Biochemist: The target is cytochrome c from Chitinophagia: MQKAPFKLLSLFLTAFLFCSIQSNAQNMQKGKKIYETRCLACHQADGGGVPNMNAPLDGASNVVGNDIARLVRVIRNGYNERVALDGFYYSNAMTASPDLKDNELADLLTYIRNSWSNKASAINVAQVQAAKKKK
The starting binder is a nanobody, numbered sequentially like the target: DVQLVESGGGVVQPGGSLRLSCVASGYASLLRNAGWYRQAPGKEREKVAHIYSSGNKIYADSAKGRFTISRDESKNTVYLQMNSLRPEDTAAYYCRAFDVSLGREYWGQGTLVTVSS

Computed backbone of the complex, before any changes:
């Protein structure tokens, strides 16, 4: 590790990338269990929500989009305002889940963003933590 | 075993209407989570409409207000009523069903819709 910063940084980056790959595969399995416990009753097994009450997650632009900070805030804090999505309104309050750890939230978001017809980026712990710093 | 068969495509004038049907065989509840996709020449396949087990429905912006998805569970059939058709709606239309318990999608072979004068 003689030529110091580059090789040391390279070893850390290699180890980090390896862990991230394992976490992504594990994220889907763990995310599904969290979904079944916390989200299923309202958003349904097919991610389709309930007419006029619970918004769909499948195919939703606000789910597969790039505003990860919004997704983190909505899940942690809940949401009790009427939501307009794709020309429909959904009015049921969404219960807060402030007790989800960063890794659990990353797992849940990865599952939602890659289930049913959704094909979006996986979410890791670093992205959840960065989302908390951004407003 | 499991098949989705679309029908109802054809040639129609601009402003006309067509009703597409998708019949599932070999699996009675398959169409509880089903939808329509289309692919125009040289374009990627895109979602047009979807109906969920709860009855909730979603539509692409290009379809909203003109197309209606519906389901008849007694006939194991999903429909797409297409009104006010435009030349831009010309495409192959595909039925898709998603089996949530297996995590598996199924596709029909497609039905061609041509909107031209």
């Amino acid at each position: 590790m003689q030529k110091a910063p580059f090789k040391l940084l390279s070893l850390f980056l290699t180890a980090f990338l390896f862990c991230s790959i394992q976490s992504n595969a594990q994220n889907m399995q763990k995310g599904k269990k969290i979904y079944e416990t916390r989200c299923l009753a309202c958003h349904q097994a097919d991610g389709g929500g309930v007419p006029n009450m619970n918004a769909p997650l499948d195919g939703a632009s606000n789910v597969v989009g790039n505003d990860i900070a919004r997704l983190v805030r909505v899940i942690r804090n809940g949401y009790n305002e009427r939501v307009a999505l794709d020309g429909f309104y959904y009015s049921n309050a969404m219960t807060a889940s402030p007790d989800l750890k960063d890794n659990e939230l990353a797992d849940l978001l990865t599952y939602i963003r890659n289930s049913w017809s959704n094909k979006a980026s996986a979410i890791n712990v670093a992205q959840v933590q960065a989302a908390k710093k951004k407003k | 075993d499991v098949q989705l068969v679309e029908s109802g495509g054809g040639v129609v004038q601009p402003g006309g209407s067509l009703r597409l049907s998708c019949v599932a065989s070999g699996y009675a509840s398959l169409l509880r989570n089903a939808g329509w996709y289309r692919q125009a020449p040289g374009k990627e396949r895109e979602k047009v409409a979807h109906i969920y087990s709860s009855g909730n429905k979603i539509y692409a912006d290009s379809a909203k207000g003109r197309f209606t998805i519906s389901r008849d569970e007694s006939k194991n059939t999903v429909y797409l009523q297409m009104n006010s058709l435009r030349p831009e709606d010309t495409a192959a239309y595909y039925c898709r069903a998603f089996d949530v318990s297996l995590g598996r999608e199924y596709w029909g072979q497609g039905t061609l819709v041509t909107v031209s004068s």

Structural biologist: All the structures and binding effects here are computed, not measured.

Biochemist: Is predicted binding lower or higher after the binder replacements S53→V and S54→P?

Structural biologist: Far lower, with no reliable pose. In CDR2, S53 hydrogen-bonds to target D46, while S54 bonds to the target's G49 backbone and touches V50. Both hydroxyls disappear, and proline constrains the loop; either replacement could be responsible.

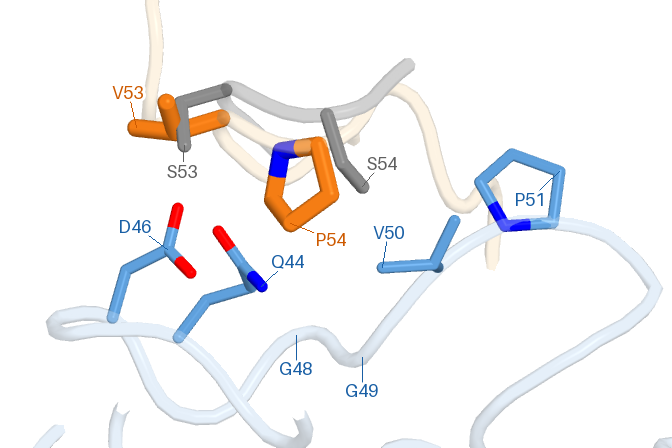
S53→V and S54→P overlaid on the reference pose near target D46, G49 and V50, with old side chains gray, new ones orange and target residues blue. Only one of the repeated predictions is pictured each time, with dashes for its possible hydrogen bonds; the description keeps to bonds found in a majority of the models.

Biochemist: Claim: the Y52→L variant is a better predicted binder than the reference, our best design so far. Agree?

Structural biologist: Disagree; it is far worse and cannot be placed confidently. Y52 in CDR2 lies against target D46, G48 and D58, and hydrogen-bonds to D58. Leucine probably fails for lack of both the flat ring and the hydroxyl.

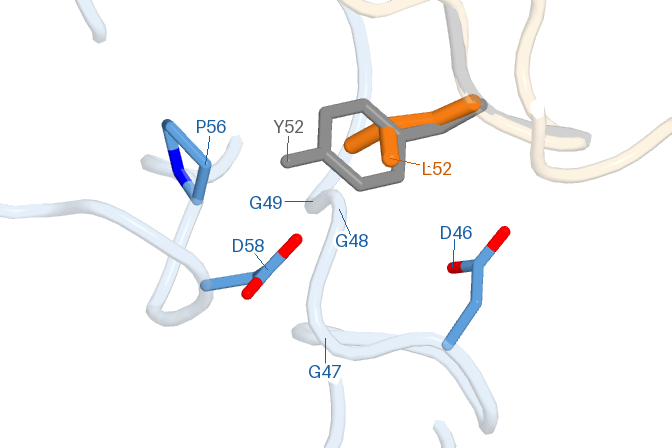
Y52→L overlaid on the reference pose beside target D46, G48 and D58.

Biochemist: Where does the variant with N33→H and N56→A stand in predicted binding?

Structural biologist: Far behind, without a dependable pose. N33 in CDR1 rests on target D46; N56 in CDR2 bonds to the target's G48 backbone and contacts V50 and P51. Histidine may crowd the first site, and alanine lacks the amide for the second.

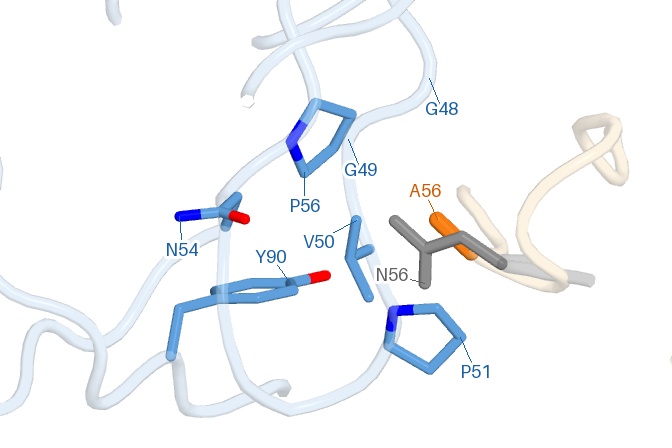
N56→A near target G48, V50 and P51.

Biochemist: Does G55→A favour or disfavour modelled binding?

Structural biologist: Neither, so glycine stays. Both residues only graze target P51 from CDR2. Binder R96 gains contact with target S117, without evident benefit.

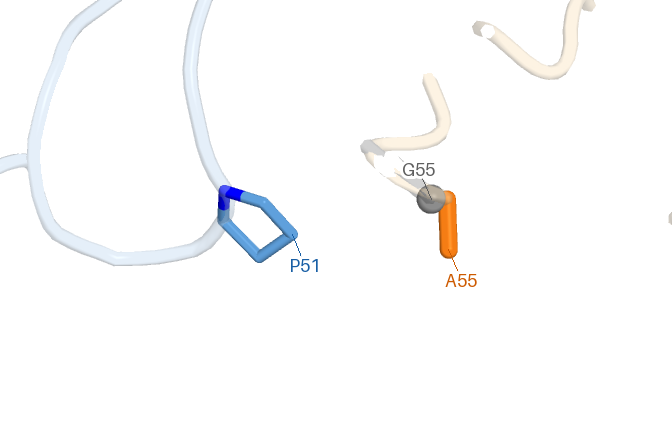
G55→A beside target P51.

Biochemist: Is the target predicted to be bound less tightly after S54→D and V100→E?

Structural biologist: Yes, much less, and the pose becomes uncertain. V100 in CDR3 sits against target A45 and D46, where glutamate could be repelled. Aspartate, meanwhile, cannot donate serine's hydrogen bond to the target's G49 backbone. Their effects are not separated.

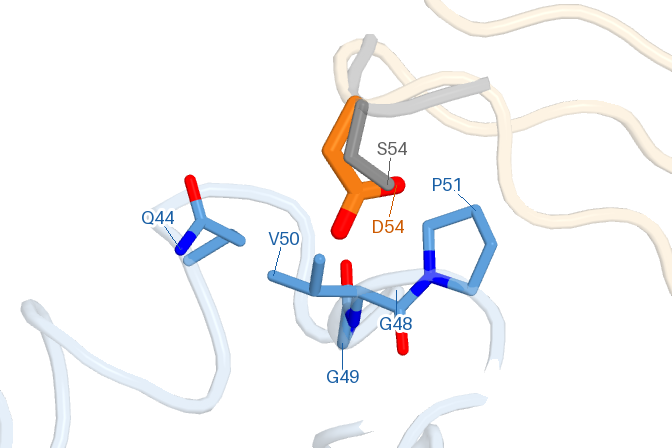
S54→D overlaid on the reference pose near target G49 and V50.

Biochemist: Do Y52→K and N56→M bring about stronger predicted binding?

Structural biologist: No, it weakens greatly, with no trustworthy pose. Lysine might seem suited to target D46 and D58, but lacks tyrosine's ring, and methionine cannot reproduce asparagine's bond to target G48.

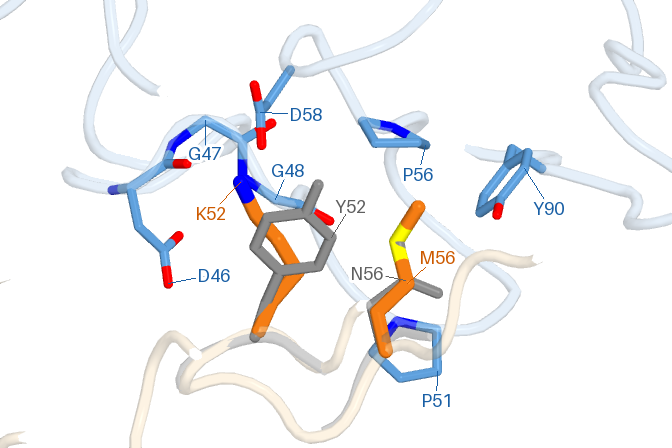
Y52→K and N56→M overlaid on the reference pose near target D46, G48, P51 and D58.

Biochemist: Is computed binding lower or higher after S29→F?

Structural biologist: Essentially the same, so the reference stands. Neither residue at this CDR1 position makes lasting contact with the target.

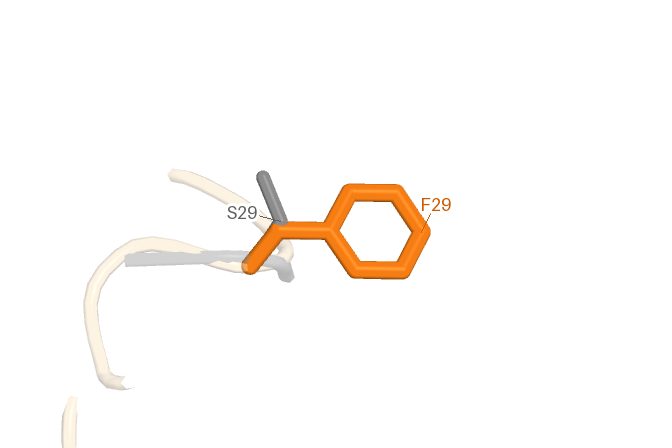
S29→F, with no target residue close enough to draw.

Biochemist: Claim: the variant with N33→T and F98→Y is predicted to bind better. Agree?

Structural biologist: Agree, and it becomes the reference. T33 keeps the contact with target D46 and adds a hydrogen bond. Y98 in CDR3 still rests on target W116 and now bonds to its backbone, while binder R96 gains contact with target S117. Each new hydroxyl plausibly helps, though neither is tested alone.

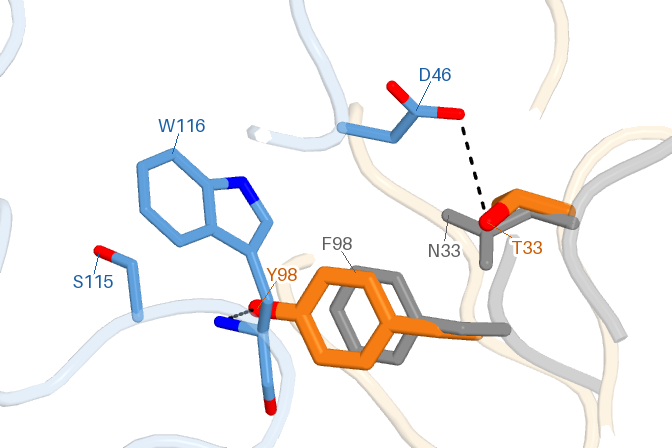
N33→T and F98→Y with target D46, S115 and W116.

Biochemist: Where do the predictions place the variant with N56→L and Y98→V?

Structural biologist: Far behind the reference, with no convincing pose. Leucine gives up the amide that bonds to target G48, and valine the ring against target W116. Hydrophobicity alone seems insufficient for this pair.

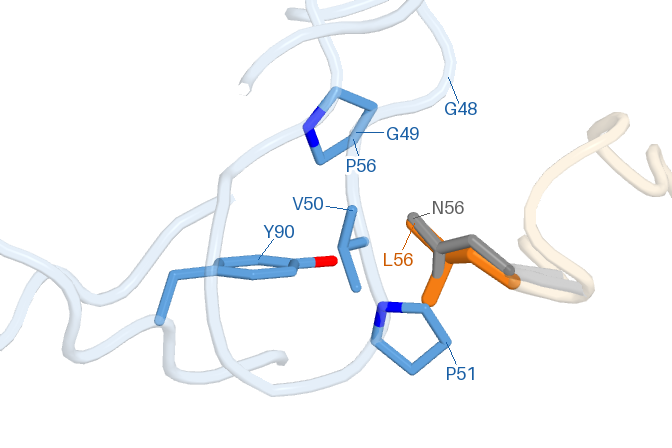
N56→L overlaid on the reference pose near target G48, V50 and P51.

Biochemist: Comment on whether Y52→S with S53→P favours predicted binding.

Structural biologist: It strongly disfavours it, leaving the pose unresolved. Serine is probably too short to cover tyrosine's patch on target D46, G48 and D58. Proline has neither the backbone NH nor the hydroxyl that S53 offers target D46.

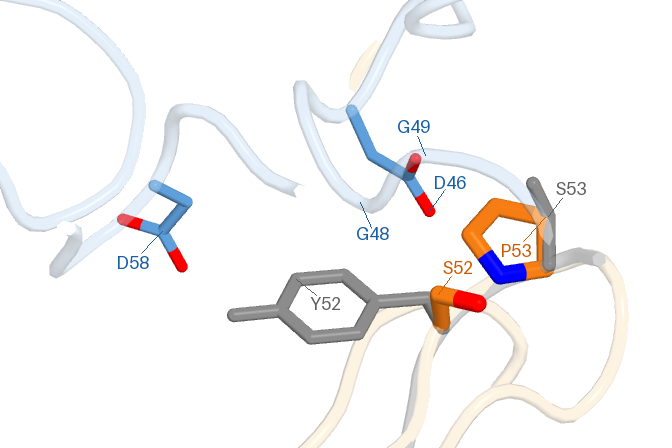
Y52→S and S53→P overlaid on the reference pose near target D46, G48 and D58.

Biochemist: Is the target expected to be held less tightly after I58→T and L102→S?

Structural biologist: No, more tightly, making this the new reference. In CDR2, I58 only brushes target P56 and D58, whereas T58 settles against P56. Target D58 trades a salt bridge with binder K47 for a hydrogen bond with binder H50. Position 102 in CDR3 has no persistent contact either way. That points toward threonine, but doesn't isolate it.

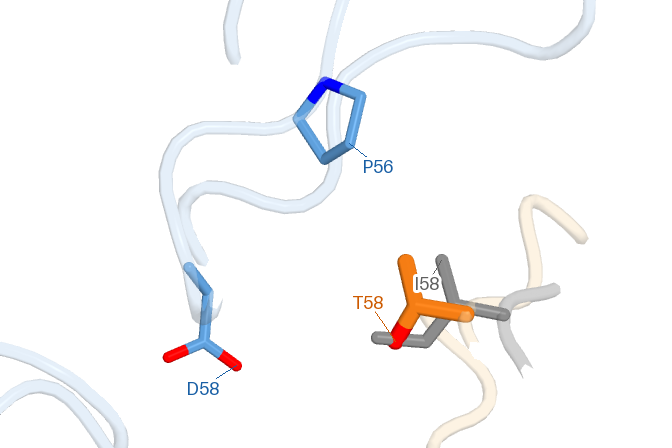
I58→T beside target P56 and D58.

Biochemist: Does A28→T strengthen predicted binding?

Structural biologist: No; it about matches the reference and is not kept. Neither residue steadily engages the target from this CDR1 position.

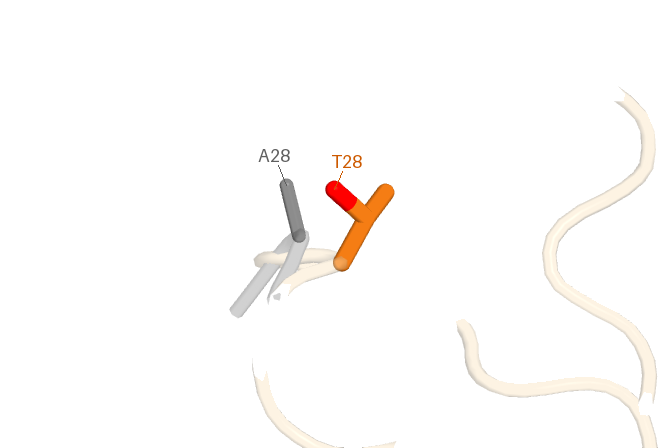
A28→T, with no target residue within drawing range.

Biochemist: Is modelled binding lower or higher after N56→W and R96→S?

Structural biologist: Much lower. Tryptophan still touches target P51 but loses the G48 bond. In CDR3, serine gives up arginine's bond to the target's W116 backbone and its contact with S117. The pose shifts, and binder S54 and H50 lose their hydrogen bonds. A restored K47 salt bridge and a new bond from binder S101 to target K32 apparently cannot compensate.

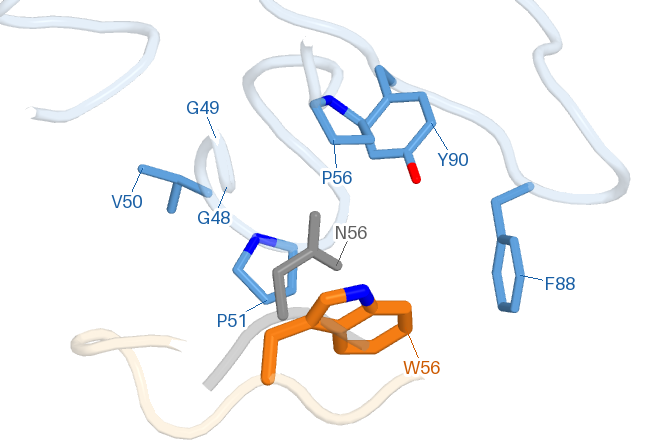
N56→W near target G48, P51, F88 and Y90.

Biochemist: Claim: the Y98→N variant is a better binder in the predictions. Agree?

Structural biologist: Disagree; it is worse. Asparagine scarcely reaches target W116, suggesting that the ring matters more than polarity. Binder R96 also leaves target S117, and target D58 switches from binder H50 back to K47.

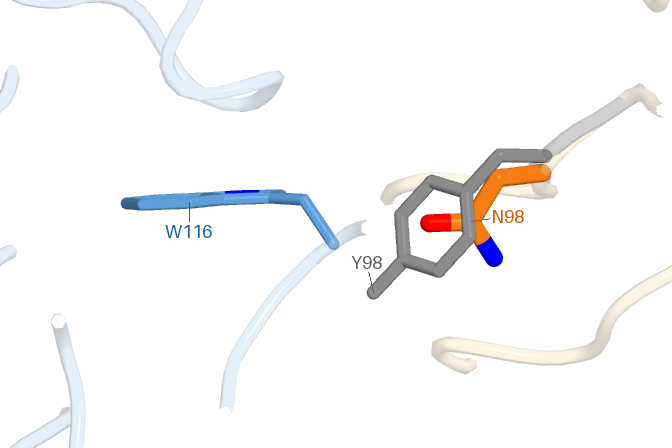
Y98→N beside target W116.

Biochemist: Where does S29→F stand in predicted binding when made on the present reference?

Structural biologist: Ahead, so it is carried forward, although it made no clear difference earlier. F29 still has no stable target contact, and binder R96 loses its contact with target S117. The contacts don't explain this gain.

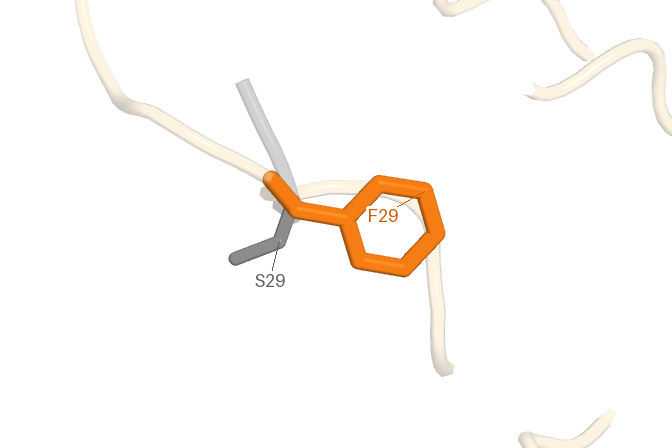
S29→F, again with no target residue near enough to draw.

Biochemist: Do S54→G and N56→G favour or disfavour computed binding?

Structural biologist: They strongly disfavour it. The bonds to the target's G49 and G48 backbone vanish, the glycines only skim the surface, and binder T58 leaves target P56. Lost side chains and a floppier CDR2 probably both contribute.

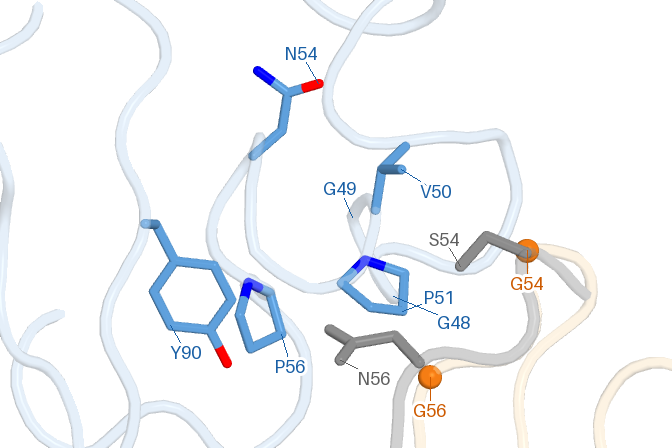
S54→G and N56→G near target G48, G49, V50 and P51.

Biochemist: Which design is best overall?

Structural biologist: The one carrying S29→F, N33→T, I58→T, F98→Y and L102→S. It is predicted to bind far better than the start, with a confidently modelled interface.
Its sequence is: DVQLVESGGGVVQPGGSLRLSCVASGYAFLLRTAGWYRQAPGKEREKVAHIYSSGNKTYADSAKGRFTISRDESKNTVYLQMNSLRPEDTAAYYCRAYDVSSGREYWGQGTLVTVSS

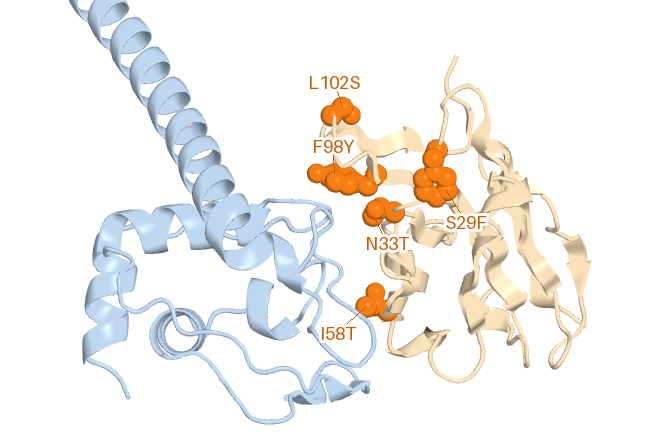
The final complex, with the target pale blue, the binder pale orange and side chains that differ from the start as orange spheres.

Biochemist: What does this target want from a binder?

Structural biologist: The predictions favour hydrogen-bonding side chains along the target loop from D46 to D58. Small hydroxyl residues, binder T33 and S53, meet target D46. Binder S54 and N56 bond to the target's G49 and G48 backbone. Binder Y52 supplies a ring and, with H50, bonds to target D58, while binder T58 rests on target P56.

Around that centre, target W116 suits an aromatic at binder position 98, with R96 reaching its backbone. Binder V100 gives uncharged contact with target A45 and D46. Binder Y59 lies on target F88, and framework K64 bonds to the target's D86 backbone, though neither is tested by replacement.

The predictions argue most directly against losing the rings at binder positions 52 and 98. From paired replacements only, they also discourage proline at 53 or 54, acids at 54 or 100, shortening R96, and exchanging N56 for glycine or a hydrophobic residue.